# Design review: an antibody Fv against Campylobacter TonB

The starting design is an antibody Fv that lies across a strand region and a helix of the energy transducer TonB from Campylobacter, mostly through its heavy chain. Every structure and binding verdict here comes from computation, not experiment.

Target sequence: MTKSSSENSSLKSGENSSNIVYLKSNDELFIKIKNEIIKNVIYPKVAKRLGYQGVVKVEFILDKNGLKSYGLKSESSFNSLNEAAIQALKKASSNFPNVDKEYQISLDIAFKIK

Starting design: VH: EVQLQQSGPELVKPGASVKMSCKASGYTFKLYLMHWVKQKPGQGLEWIGYIIAYDDEAKYNEKFKGKATLTSDKSSSTAYMELSSLTSEDSAVYYCARGILMRYWGQGTLVTVSA VL: DIVMTQSPATLSVTPGDRVSLSCRASQSEGINPHWYRQKSHESPRLLIKYVSTRVSGIPSRFSGSGSGSDFTLSINSVEPEDVGVYYCQNQRAYKITFGSGTKLEIK

Predicted complex (target, then binder):
Amino acid sequence: MTKSSSENSSLKSGENSSNIVYLKSNDELFIKIKNEIIKNVIYPKVAKRLGYQGVVKVEFILDKNGLKSYGLKSESSFNSLNEAAIQALKKASSNFPNVDKEYQISLDIAFKIK
Amino acid sequence: EVQLQQSGPELVKPGASVKMSCKASGYTFKLYLMHWVKQKPGQGLEWIGYIIAYDDEAKYNEKFKGKATLTSDKSSSTAYMELSSLTSEDSAVYYCARGILMRYWGQGTLVTVSA
Amino acid sequence: DIVMTQSPATLSVTPGDRVSLSCRASQSEGINPHWYRQKSHESPRLLIKYVSTRVSGIPSRFSGSGSGSDFTLSINSVEPEDVGVYYCQNQRAYKITFGSGTKLEIK
């Protein structure tokens, strides 16, 4: 029996090393979720002006009833980036694709300036 | 370094309430999920629930609804659990644990309910 | 309600033995258990996540396997420091269920 796509994947949103198990049958689903999160990322103005950069890793559970559990898995050195990542996840969750299985997802959100 | 420091042991009477704490340090408290877990003496682990301090969302094991209340204080980076209407069945060690996969654990709080 | 049943309840071994700890779920769909070890007077420690993925810092003698409703934690060559109680744990939606536990002790 194929397990639901509860495993993590990364490197699409982050450049610092993070080992994520890919779910081959769900590559399209992961991309849709990742893209929804990324388009809701708002680089904090002060952080961008001061040159703050970093990678924030988020973790969450998505099932047929939407976003269930969430939080950071690891944080960057800058609190404003850390909070921006969670805000992006929460905002994106209202537009996640409907799913019929449970997914436990971890992904990197990179804040980079050019 | 991530640390979860739990409050000290409690000796309480049946029917009372107790509120214990889990003080977080070494990370941004409000951005991480916190679980609570019960372990009766010599017995296994039982999940109570979790709280996400970012939006104060708590979810409970149905068995503990009405028994446990999870709250947090972002300004002190502290998660709380209150147990009400205590009986001898509530005598246990109670743990807090951070993250969906419970990567980091507190040292536990012993609650002893005795007449 | 998923019940996670572990066997044996207690396993007495000699250092160097290869051991297998069983975890059986009451259903077979959506089960990807994690494994924890709790040493005496300590908090649990995560060893294996998602059936078979060893957590960083966990010795290679630990491995996990299984599918459906039957899962195994293997210790290739038991060391004295491996004494403790091992729990499998399933997470489904936001609900968490721990297994009954297997106590590993040295003869």
């Amino acid at each position: 029996m194929t397990k639901s796509s509860s495993e993590n994947s990364s490197l699409k949103s982050g450049e610092n090393s993070s080992n994520i198990v890919y779910l081959k049958s769900n590559d399209e689903l992961f991309i849709k979720i990742k893209n929804e999160i990324i388009k809701n990322v708002i680089y904090p103005k002060v952080a961008k002006r001061l040159g703050y950069q970093g990678v924030v890793k988020v973790e969450f559970i998505l099932d047929k009833n939407g976003l269930k559990s969430y939080g950071l898995k690891s944080e960057s050195s800058f609190n404003s980036l850390n909070e921006a990542a969670i805000q992006a996840l929460k905002k994106a969750s209202s537009n996640f694709p409907n799913v019929d299985k449970e997914y436990q997802i971890s992904l990197d959100i990179a804040f980079k300036i050019k | 370094e991530v640390q979860l420091q739990q409050s000290g042991p409690e000796l309480v009477k049946p029917g009372a309430s107790v509120k214990m704490s889990c003080k977080a340090s070494g990370y941004t408290f409000k951005l991480y999920l916190m679980h609570w877990v019960k372990q009766k003496p010599g017995q296994g682990l039982e999940w109570i629930g979790y709280i996400i301090a970012y939006d104060d969302e708590a979810k409970y094991n149905e068995k503990f609804k009405g028994k446990a209340t999870l709250t947090s204080d972002k300004s002190s980076s502290t998660a709380y659990m209150e147990l009400s209407s205590l009986t001898s069945e509530d005598s246990a060690v109670y743990y807090c644990a951070r993250g969906i996969l419970m990567r980091y654990w507190g040292q536990g709080t012993l609650v002893t309910v005795s007449a | 309600d998923i019940v996670m049943t572990q066997s044996p309840a207690t396993l007495s071994v000699t250092p160097g033995d290869r051991v297998s700890l069983s975890c059986r779920a009451s259903q077979s769909e959506g089960i990807n258990p994690h494994w924890y070890r709790q040493k005496s007077h300590e908090s649990p420690r995560l060893l294996i996540k998602y059936v078979s993925t060893r957590v960083s810092g966990i010795p290679s003698r630990f491995s996990g396997s299984g599918s459906g409703s039957d899962f195994t934690l293997s210790i290739n060559s038991v060391e004295p420091e491996d004494v403790g109680v091992y729990y499998c744990q399933n997470q489904r939606a936001y609900k968490i269920t721990f297994g009954s536990g297997t106590k590993l002790e040295i003869k």

Numbering is sequential along each chain. Antibody residues are marked HC (heavy chain) or LC (light chain), and unmarked residues belong to the target.

In CDR-H1, HC T28 and HC Y32 hydrogen-bond to loop residue E75, HC L31 pairs backbone to backbone with strand residue L72, and HC K30 forms a salt bridge with E83 on the helix. CDR-H2 covers K68 to Y70 and reaches the helix at I86 and K90. In CDR-H3, HC I100 rests on the strand from E59 to I61. The light chain hydrogen-bonds to E102 and Q104.

Each mutant is built on, and compared with, the incumbent: the best design so far.

## Mutant 1

LC E29D + LC Y50E is expected to be a weaker binder. LC D29 gains contact with S17, while LC E50 trades the tyrosine's hydrogen bond to Q104 for packing on Y22. The pose shifts, and heavy-chain hydrogen bonds to E75 and S69 are lost, which may outweigh the gains.

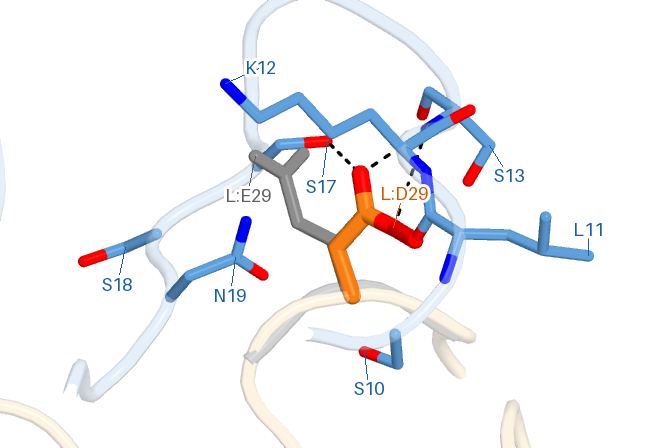
LC E29D near S17, S18 and N19, with the old side chain gray, the new one orange and target residues blue. In every panel, a dashed line is a polar contact in that particular model; the text goes by what most predictions agree on, which may be fewer bonds.

## Mutant 2

HC T28R + LC N32V + LC Q91R is strongly disfavored by the calculation, which finds no reliable placement. The two light-chain positions have little target contact in the incumbent. HC T28, however, hydrogen-bonds to E75 and N79, and a long arginine may be unable to reproduce that short-range geometry.

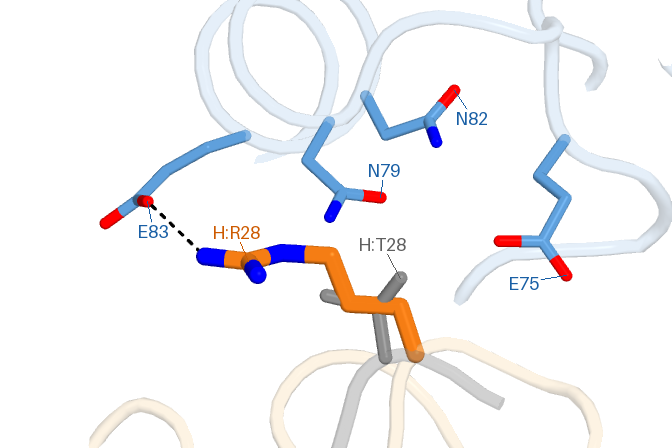
HC T28R with E75, N79, N82 and E83.

## Mutant 3

With HC Y32I + HC Y54G + LC G30A, computed binding goes down sharply and the pose becomes uncertain. The substitutions remove one aromatic ring from L72 and E75 and another from I86. Isoleucine and glycine offer less surface and no hydroxyl, a plausible cause. The incumbent stands.

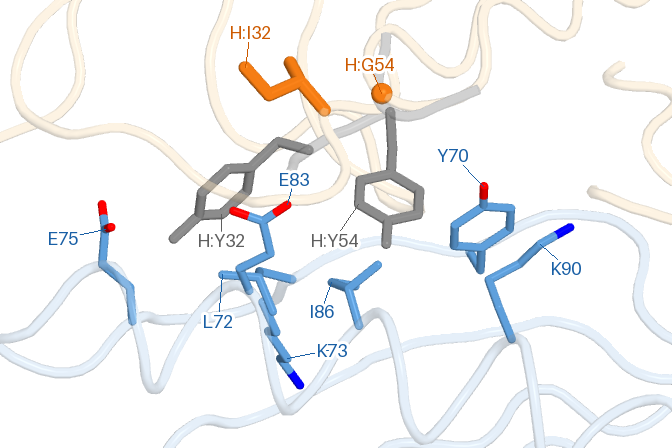
HC Y32I + HC Y54G with L72, E75 and I86.

## Mutant 4

For HC I52H + HC R98D + LC G30S, the predicted effect is strongly negative, with no dependable complex. Histidine puts a polar ring where HC I52 packs on Y70. HC R98 only grazes K73, but reversing a charge at the base of CDR-H3 could disturb that loop.

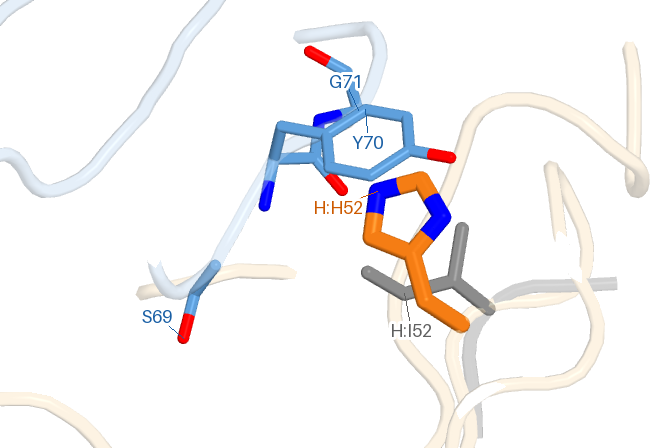
HC I52H with S69, Y70 and G71.

## Mutant 5

HC Y50P + HC D55S + LC T53P is predicted to bind far worse, and its position on the target is unresolved. Proline cannot replace the hydrogen bonds from HC Y50 to K68 and S69, and serine lacks the charge that pairs HC D55 with K90. The prolines may also strain the backbone.

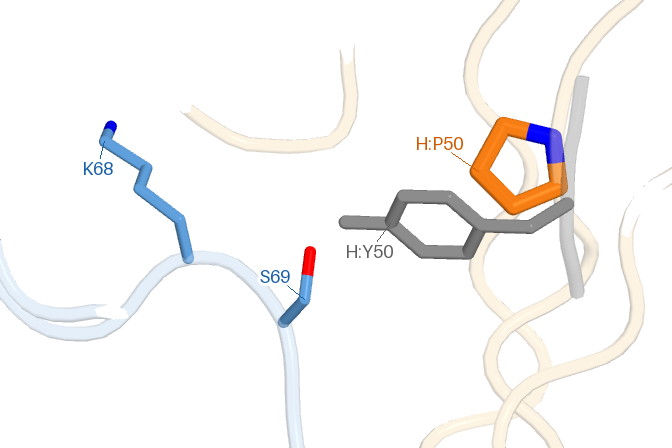
HC Y50P with K68 and S69.

## Mutant 6

The calculation strongly disfavors HC T28I + HC E57D + LC R92Y and cannot settle on a pose. HC E57 and LC R92 are peripheral in the incumbent, so suspicion falls on HC T28I. Isoleucine keeps threonine's branching but lacks a hydroxyl for E75 and N79.

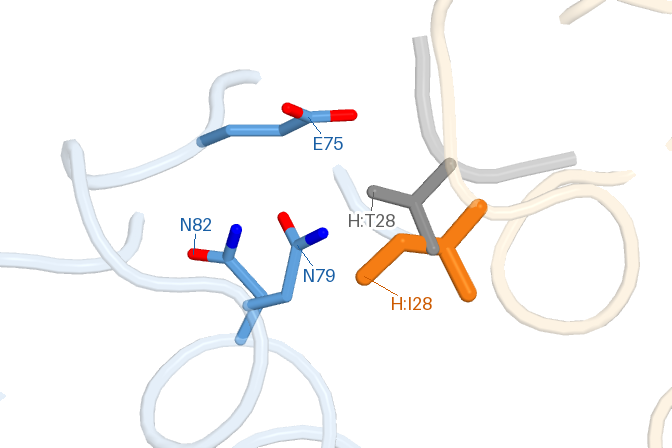
HC T28I with E75, N79 and N82.

## Mutant 7

HC K30V + LC Y50T + LC A93G is expected to be a much weaker binder, with no trustworthy docking. Valine cannot keep the salt bridge to E83, and threonine is probably too short for Q104. Glycine could loosen the backbone that hydrogen-bonds to E102. Their separate effects are unknown.

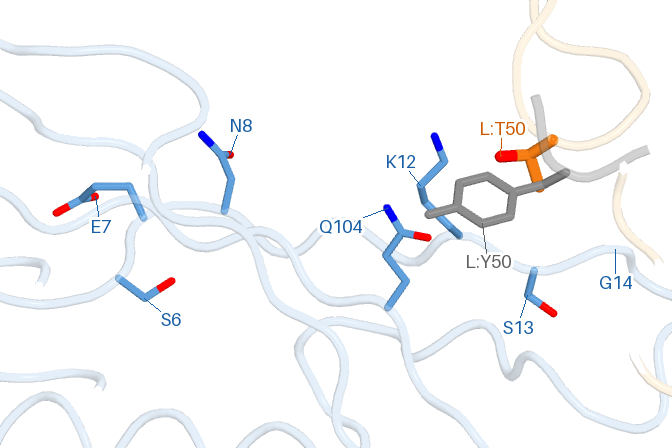
LC Y50T with K12, S13, G14 and Q104.

## Mutant 8

Computed binding goes down steeply for HC Y32F + HC L33N + HC Y54I, leaving the arrangement in doubt. Phenylalanine keeps the ring but lacks the hydroxyl that probably bonds to E75. The other substitutions alter packing on S69 and I86, so the hydroxyl alone cannot be blamed.

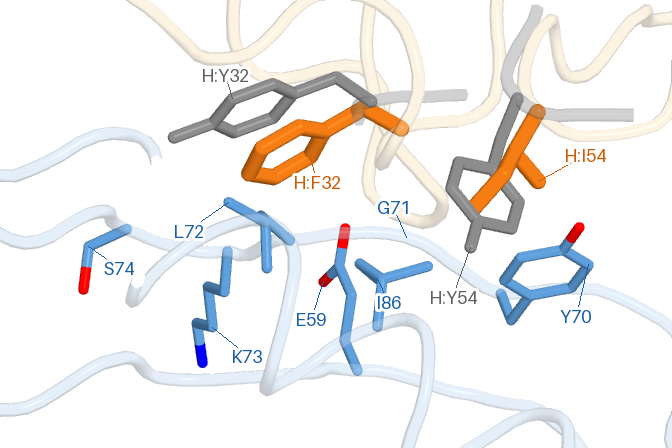
HC Y32F + HC Y54I with Y70, L72, K73 and I86.

## Mutant 9

HC D55Y + LC Y50R has a large negative predicted effect and yields no credible pose. HC D55 both hydrogen-bonds to Y70 and pairs with K90, a role that a bulky neutral ring seems ill suited to fill. The arginine also replaces the tyrosine that bonds to Q104.

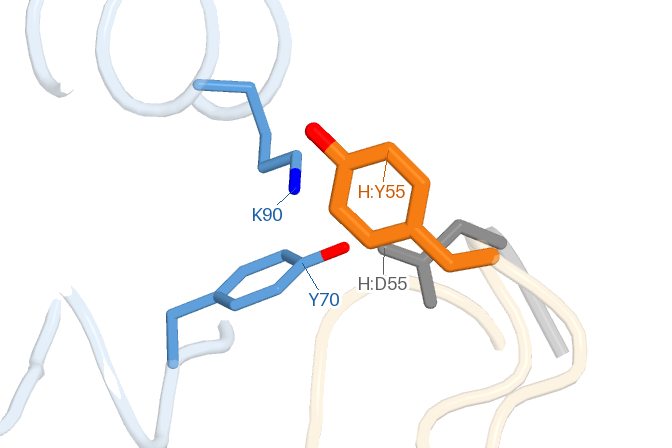
HC D55Y with Y70 and K90.

## Mutant 10

HC L101D + LC G30N + LC N32K is favored by the calculation and becomes the incumbent. None of the old residues has a steady target contact. HC D101 now forms a salt bridge with K73, the likeliest gain, although it also sits near the like-charged E59. LC K32 only brushes Y22, and LC N30 makes no lasting contact.

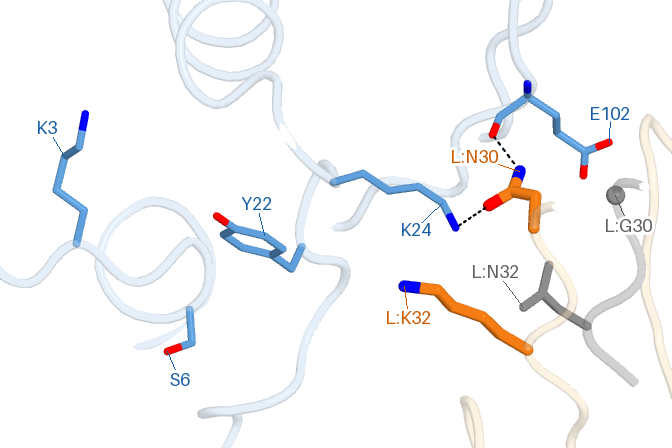
LC G30N + LC N32K with Y22, K24 and E102.

## Mutant 11

HC I100R + LC Y50H + LC T53L is predicted to bind much worse than the incumbent, and its placement is unreliable. HC I100 packs on E59, F60 and S69 and bonds to E59 through its backbone. Arginine could in principle pair with E59, but may fit this site poorly. The tyrosine against Q104 is replaced too.

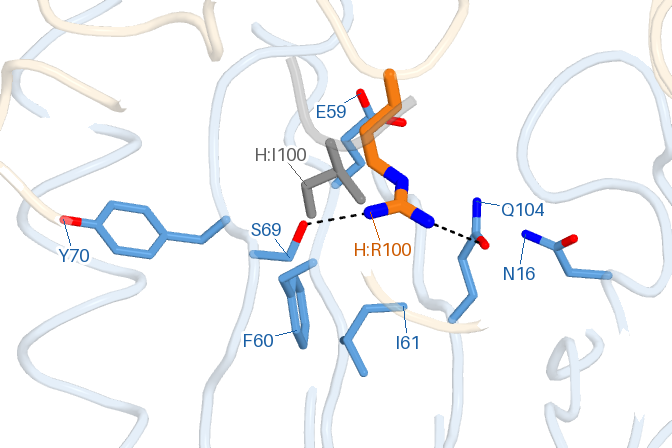
HC I100R with E59, F60, I61 and S69.

## Mutant 12

With HC Y27V + HC Y32D + HC I100L, the predicted effect is heavily negative and no clear binding mode emerges. Aspartate removes the ring lying on L72, K73 and E75, and could repel E75. Leucine reshapes the contact with E59 and F60. HC Y27 makes only marginal contact.

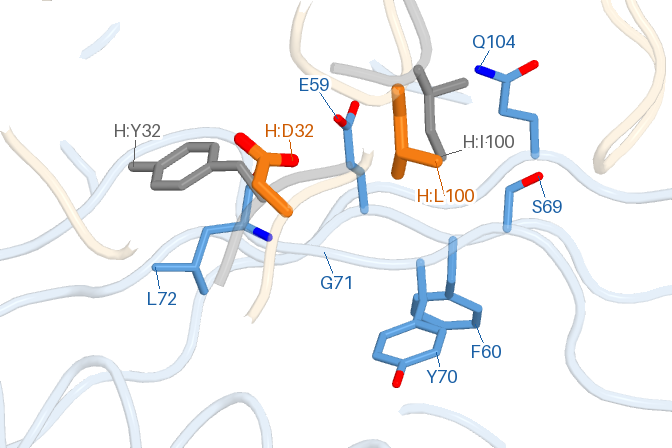
HC I100L + HC Y32D with E59, F60, S69 and L72.

## Mutant 13

HC Y54G + HC I100L + LC T53P is heavily disfavored by the calculation, without a convincing pose. Glycine removes the side chain covering I86, while leucine alters strand packing. Each substitution has appeared in an earlier disfavored mutant, but none has been isolated.

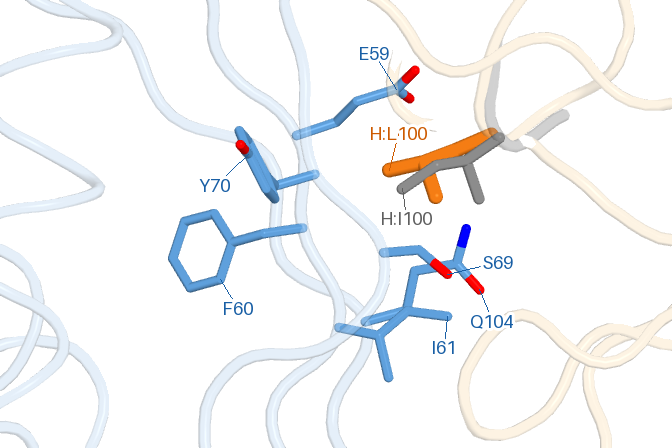
HC I100L with E59, F60, I61 and S69.

## Mutant 14

HC T28V + HC Y32W is expected to be a far weaker binder. HC V28 still touches N79, and HC W32 still packs on L72, K73 and E75, but the hydrogen bonds from both positions vanish. The pose shifts, and HC I100 loses its backbone bond to E59. Packing alone apparently cannot replace the polar contacts around E75.

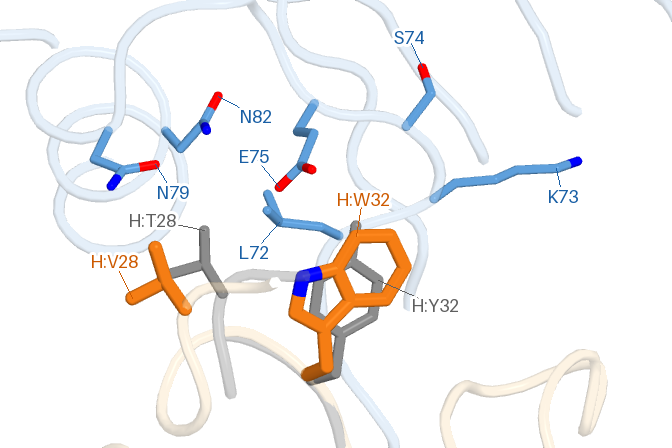
HC Y32W + HC T28V with L72, K73, E75 and N79.

## Mutant 15

With LC R92Y + LC A93N, computed binding goes up, and both substitutions carry forward. Where the arginine only skims E102, LC Y92 packs on N19, I20 and E102. LC N93 retains the backbone bond to E102. LC N30 gains a hydrogen bond to the N19 backbone, and HC I100 packs on I61. Broader loop coverage probably explains the gain, and the result suggests that LC R92Y was not the main problem in mutant 6.

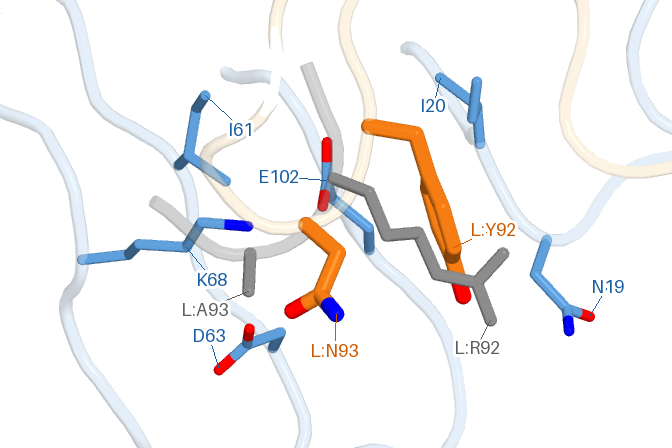
LC R92Y + LC A93N with N19, I20 and E102.

## Mutant 16

LC Y50R + LC Y92R + LC Y94R is predicted to bind better and replaces the incumbent. LC R94 keeps the tyrosine's packing on K68, despite their like charges, and adds a salt bridge to D63 and a backbone bond to E102. The restored LC R92 hydrogen-bonds to S18 and packs on N19. LC R50 stays on Y22, now near the like-charged K73, and gives up the bond to Q104, which HC D101 takes over.

LC I31 and LC N90 engage N19 as LC N30 lets go. The new polar contacts plausibly outweigh the repulsions. The tolerance of LC Y50R here also points to HC D55Y in mutant 9, though the backgrounds differ.

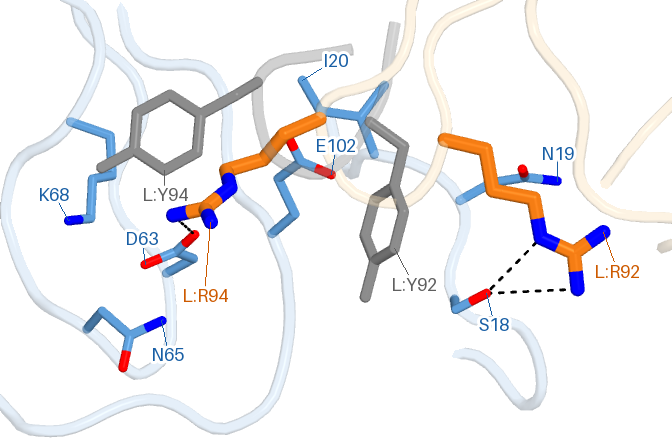
LC Y94R + LC Y92R with S18, N19, D63, K68 and E102.

## Mutant 17

For HC I100L + LC K49D, the predicted effect is negative. LC D49 turns a like-charge encounter with K73 into a salt bridge, and HC D101 pairs with K73 again. However, HC L100 loses the backbone bond to E59 and the packing on F60 and I61. The pose shifts and HC D101 leaves Q104. Better charge pairing seemingly fails to compensate for a poorer fit on the strand.

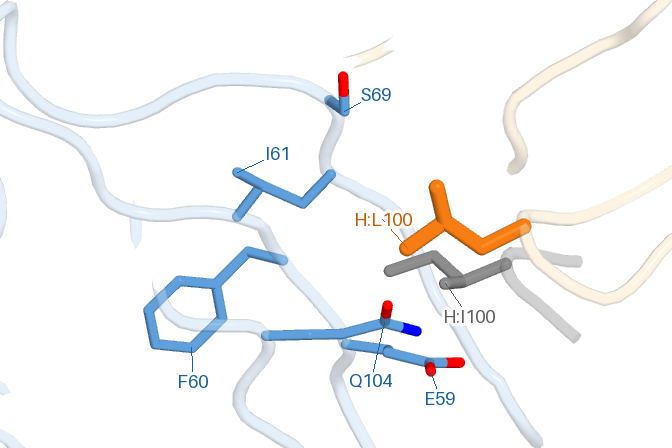
HC I100L with E59, F60, I61 and S69.

## Mutant 18

HC Y50T + HC Y54N is predicted to bind far worse, with no well-defined complex. HC Y50 packs on and hydrogen-bonds to S69, while HC Y54 spans Y70 and I86. The smaller polar replacements probably cannot cover those surfaces.

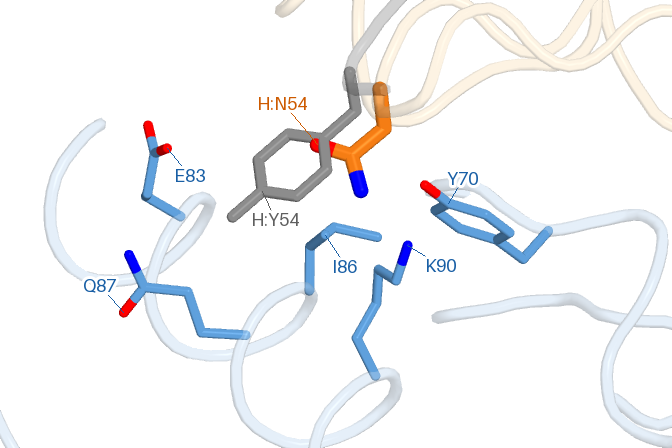
HC Y54N with Y70, E83, I86 and K90.

## The final design

Mutant 16 is the best overall. It has a confidently modelled interface and is predicted to bind far better than the start. Its net substitutions are HC L101D + LC G30N + LC N32K + LC Y50R + LC A93N + LC Y94R.

Final design: VH: EVQLQQSGPELVKPGASVKMSCKASGYTFKLYLMHWVKQKPGQGLEWIGYIIAYDDEAKYNEKFKGKATLTSDKSSSTAYMELSSLTSEDSAVYYCARGIDMRYWGQGTLVTVSA VL: DIVMTQSPATLSVTPGDRVSLSCRASQSENIKPHWYRQKSHESPRLLIKRVSTRVSGIPSRFSGSGSGSDFTLSINSVEPEDVGVYYCQNQRNRKITFGSGTKLEIK

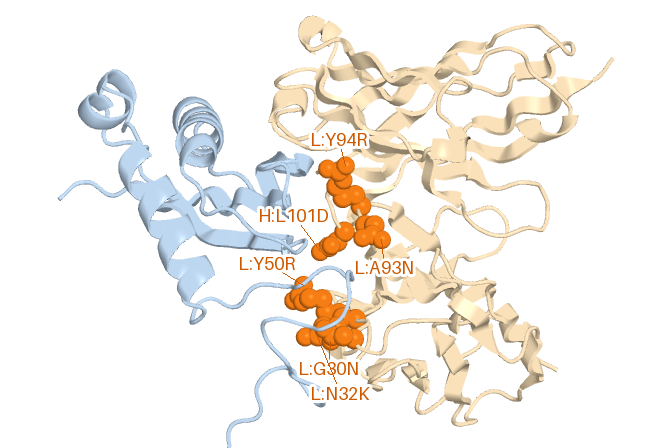
The final complex, with the target pale blue, the binder pale orange and side chains that differ from the start as orange spheres.

## What this target wants

The predictions favor keeping the heavy-chain core, although no substitution was tested alone. That means hydroxyl-bearing HC T28 and HC Y32 at E75, HC L31 against L72, and branched HC I100 on E59 to I61. It also means tyrosines at HC Y50 and HC Y54, with HC I52, over S69, Y70 and I86. On the helix, basic HC K30 complements E83 and acidic HC D55 complements K90.

The computed gains come from the margins: acidic HC D101 within reach of K73 or Q104, basic LC R94 beside D63, and CDR-L3 contacts with S18 to I20 and E102. The predictions argue against shrinking the heavy-chain tyrosines, stripping hydrogen bonds from E75, or gaining a salt bridge at the expense of the fit at HC I100.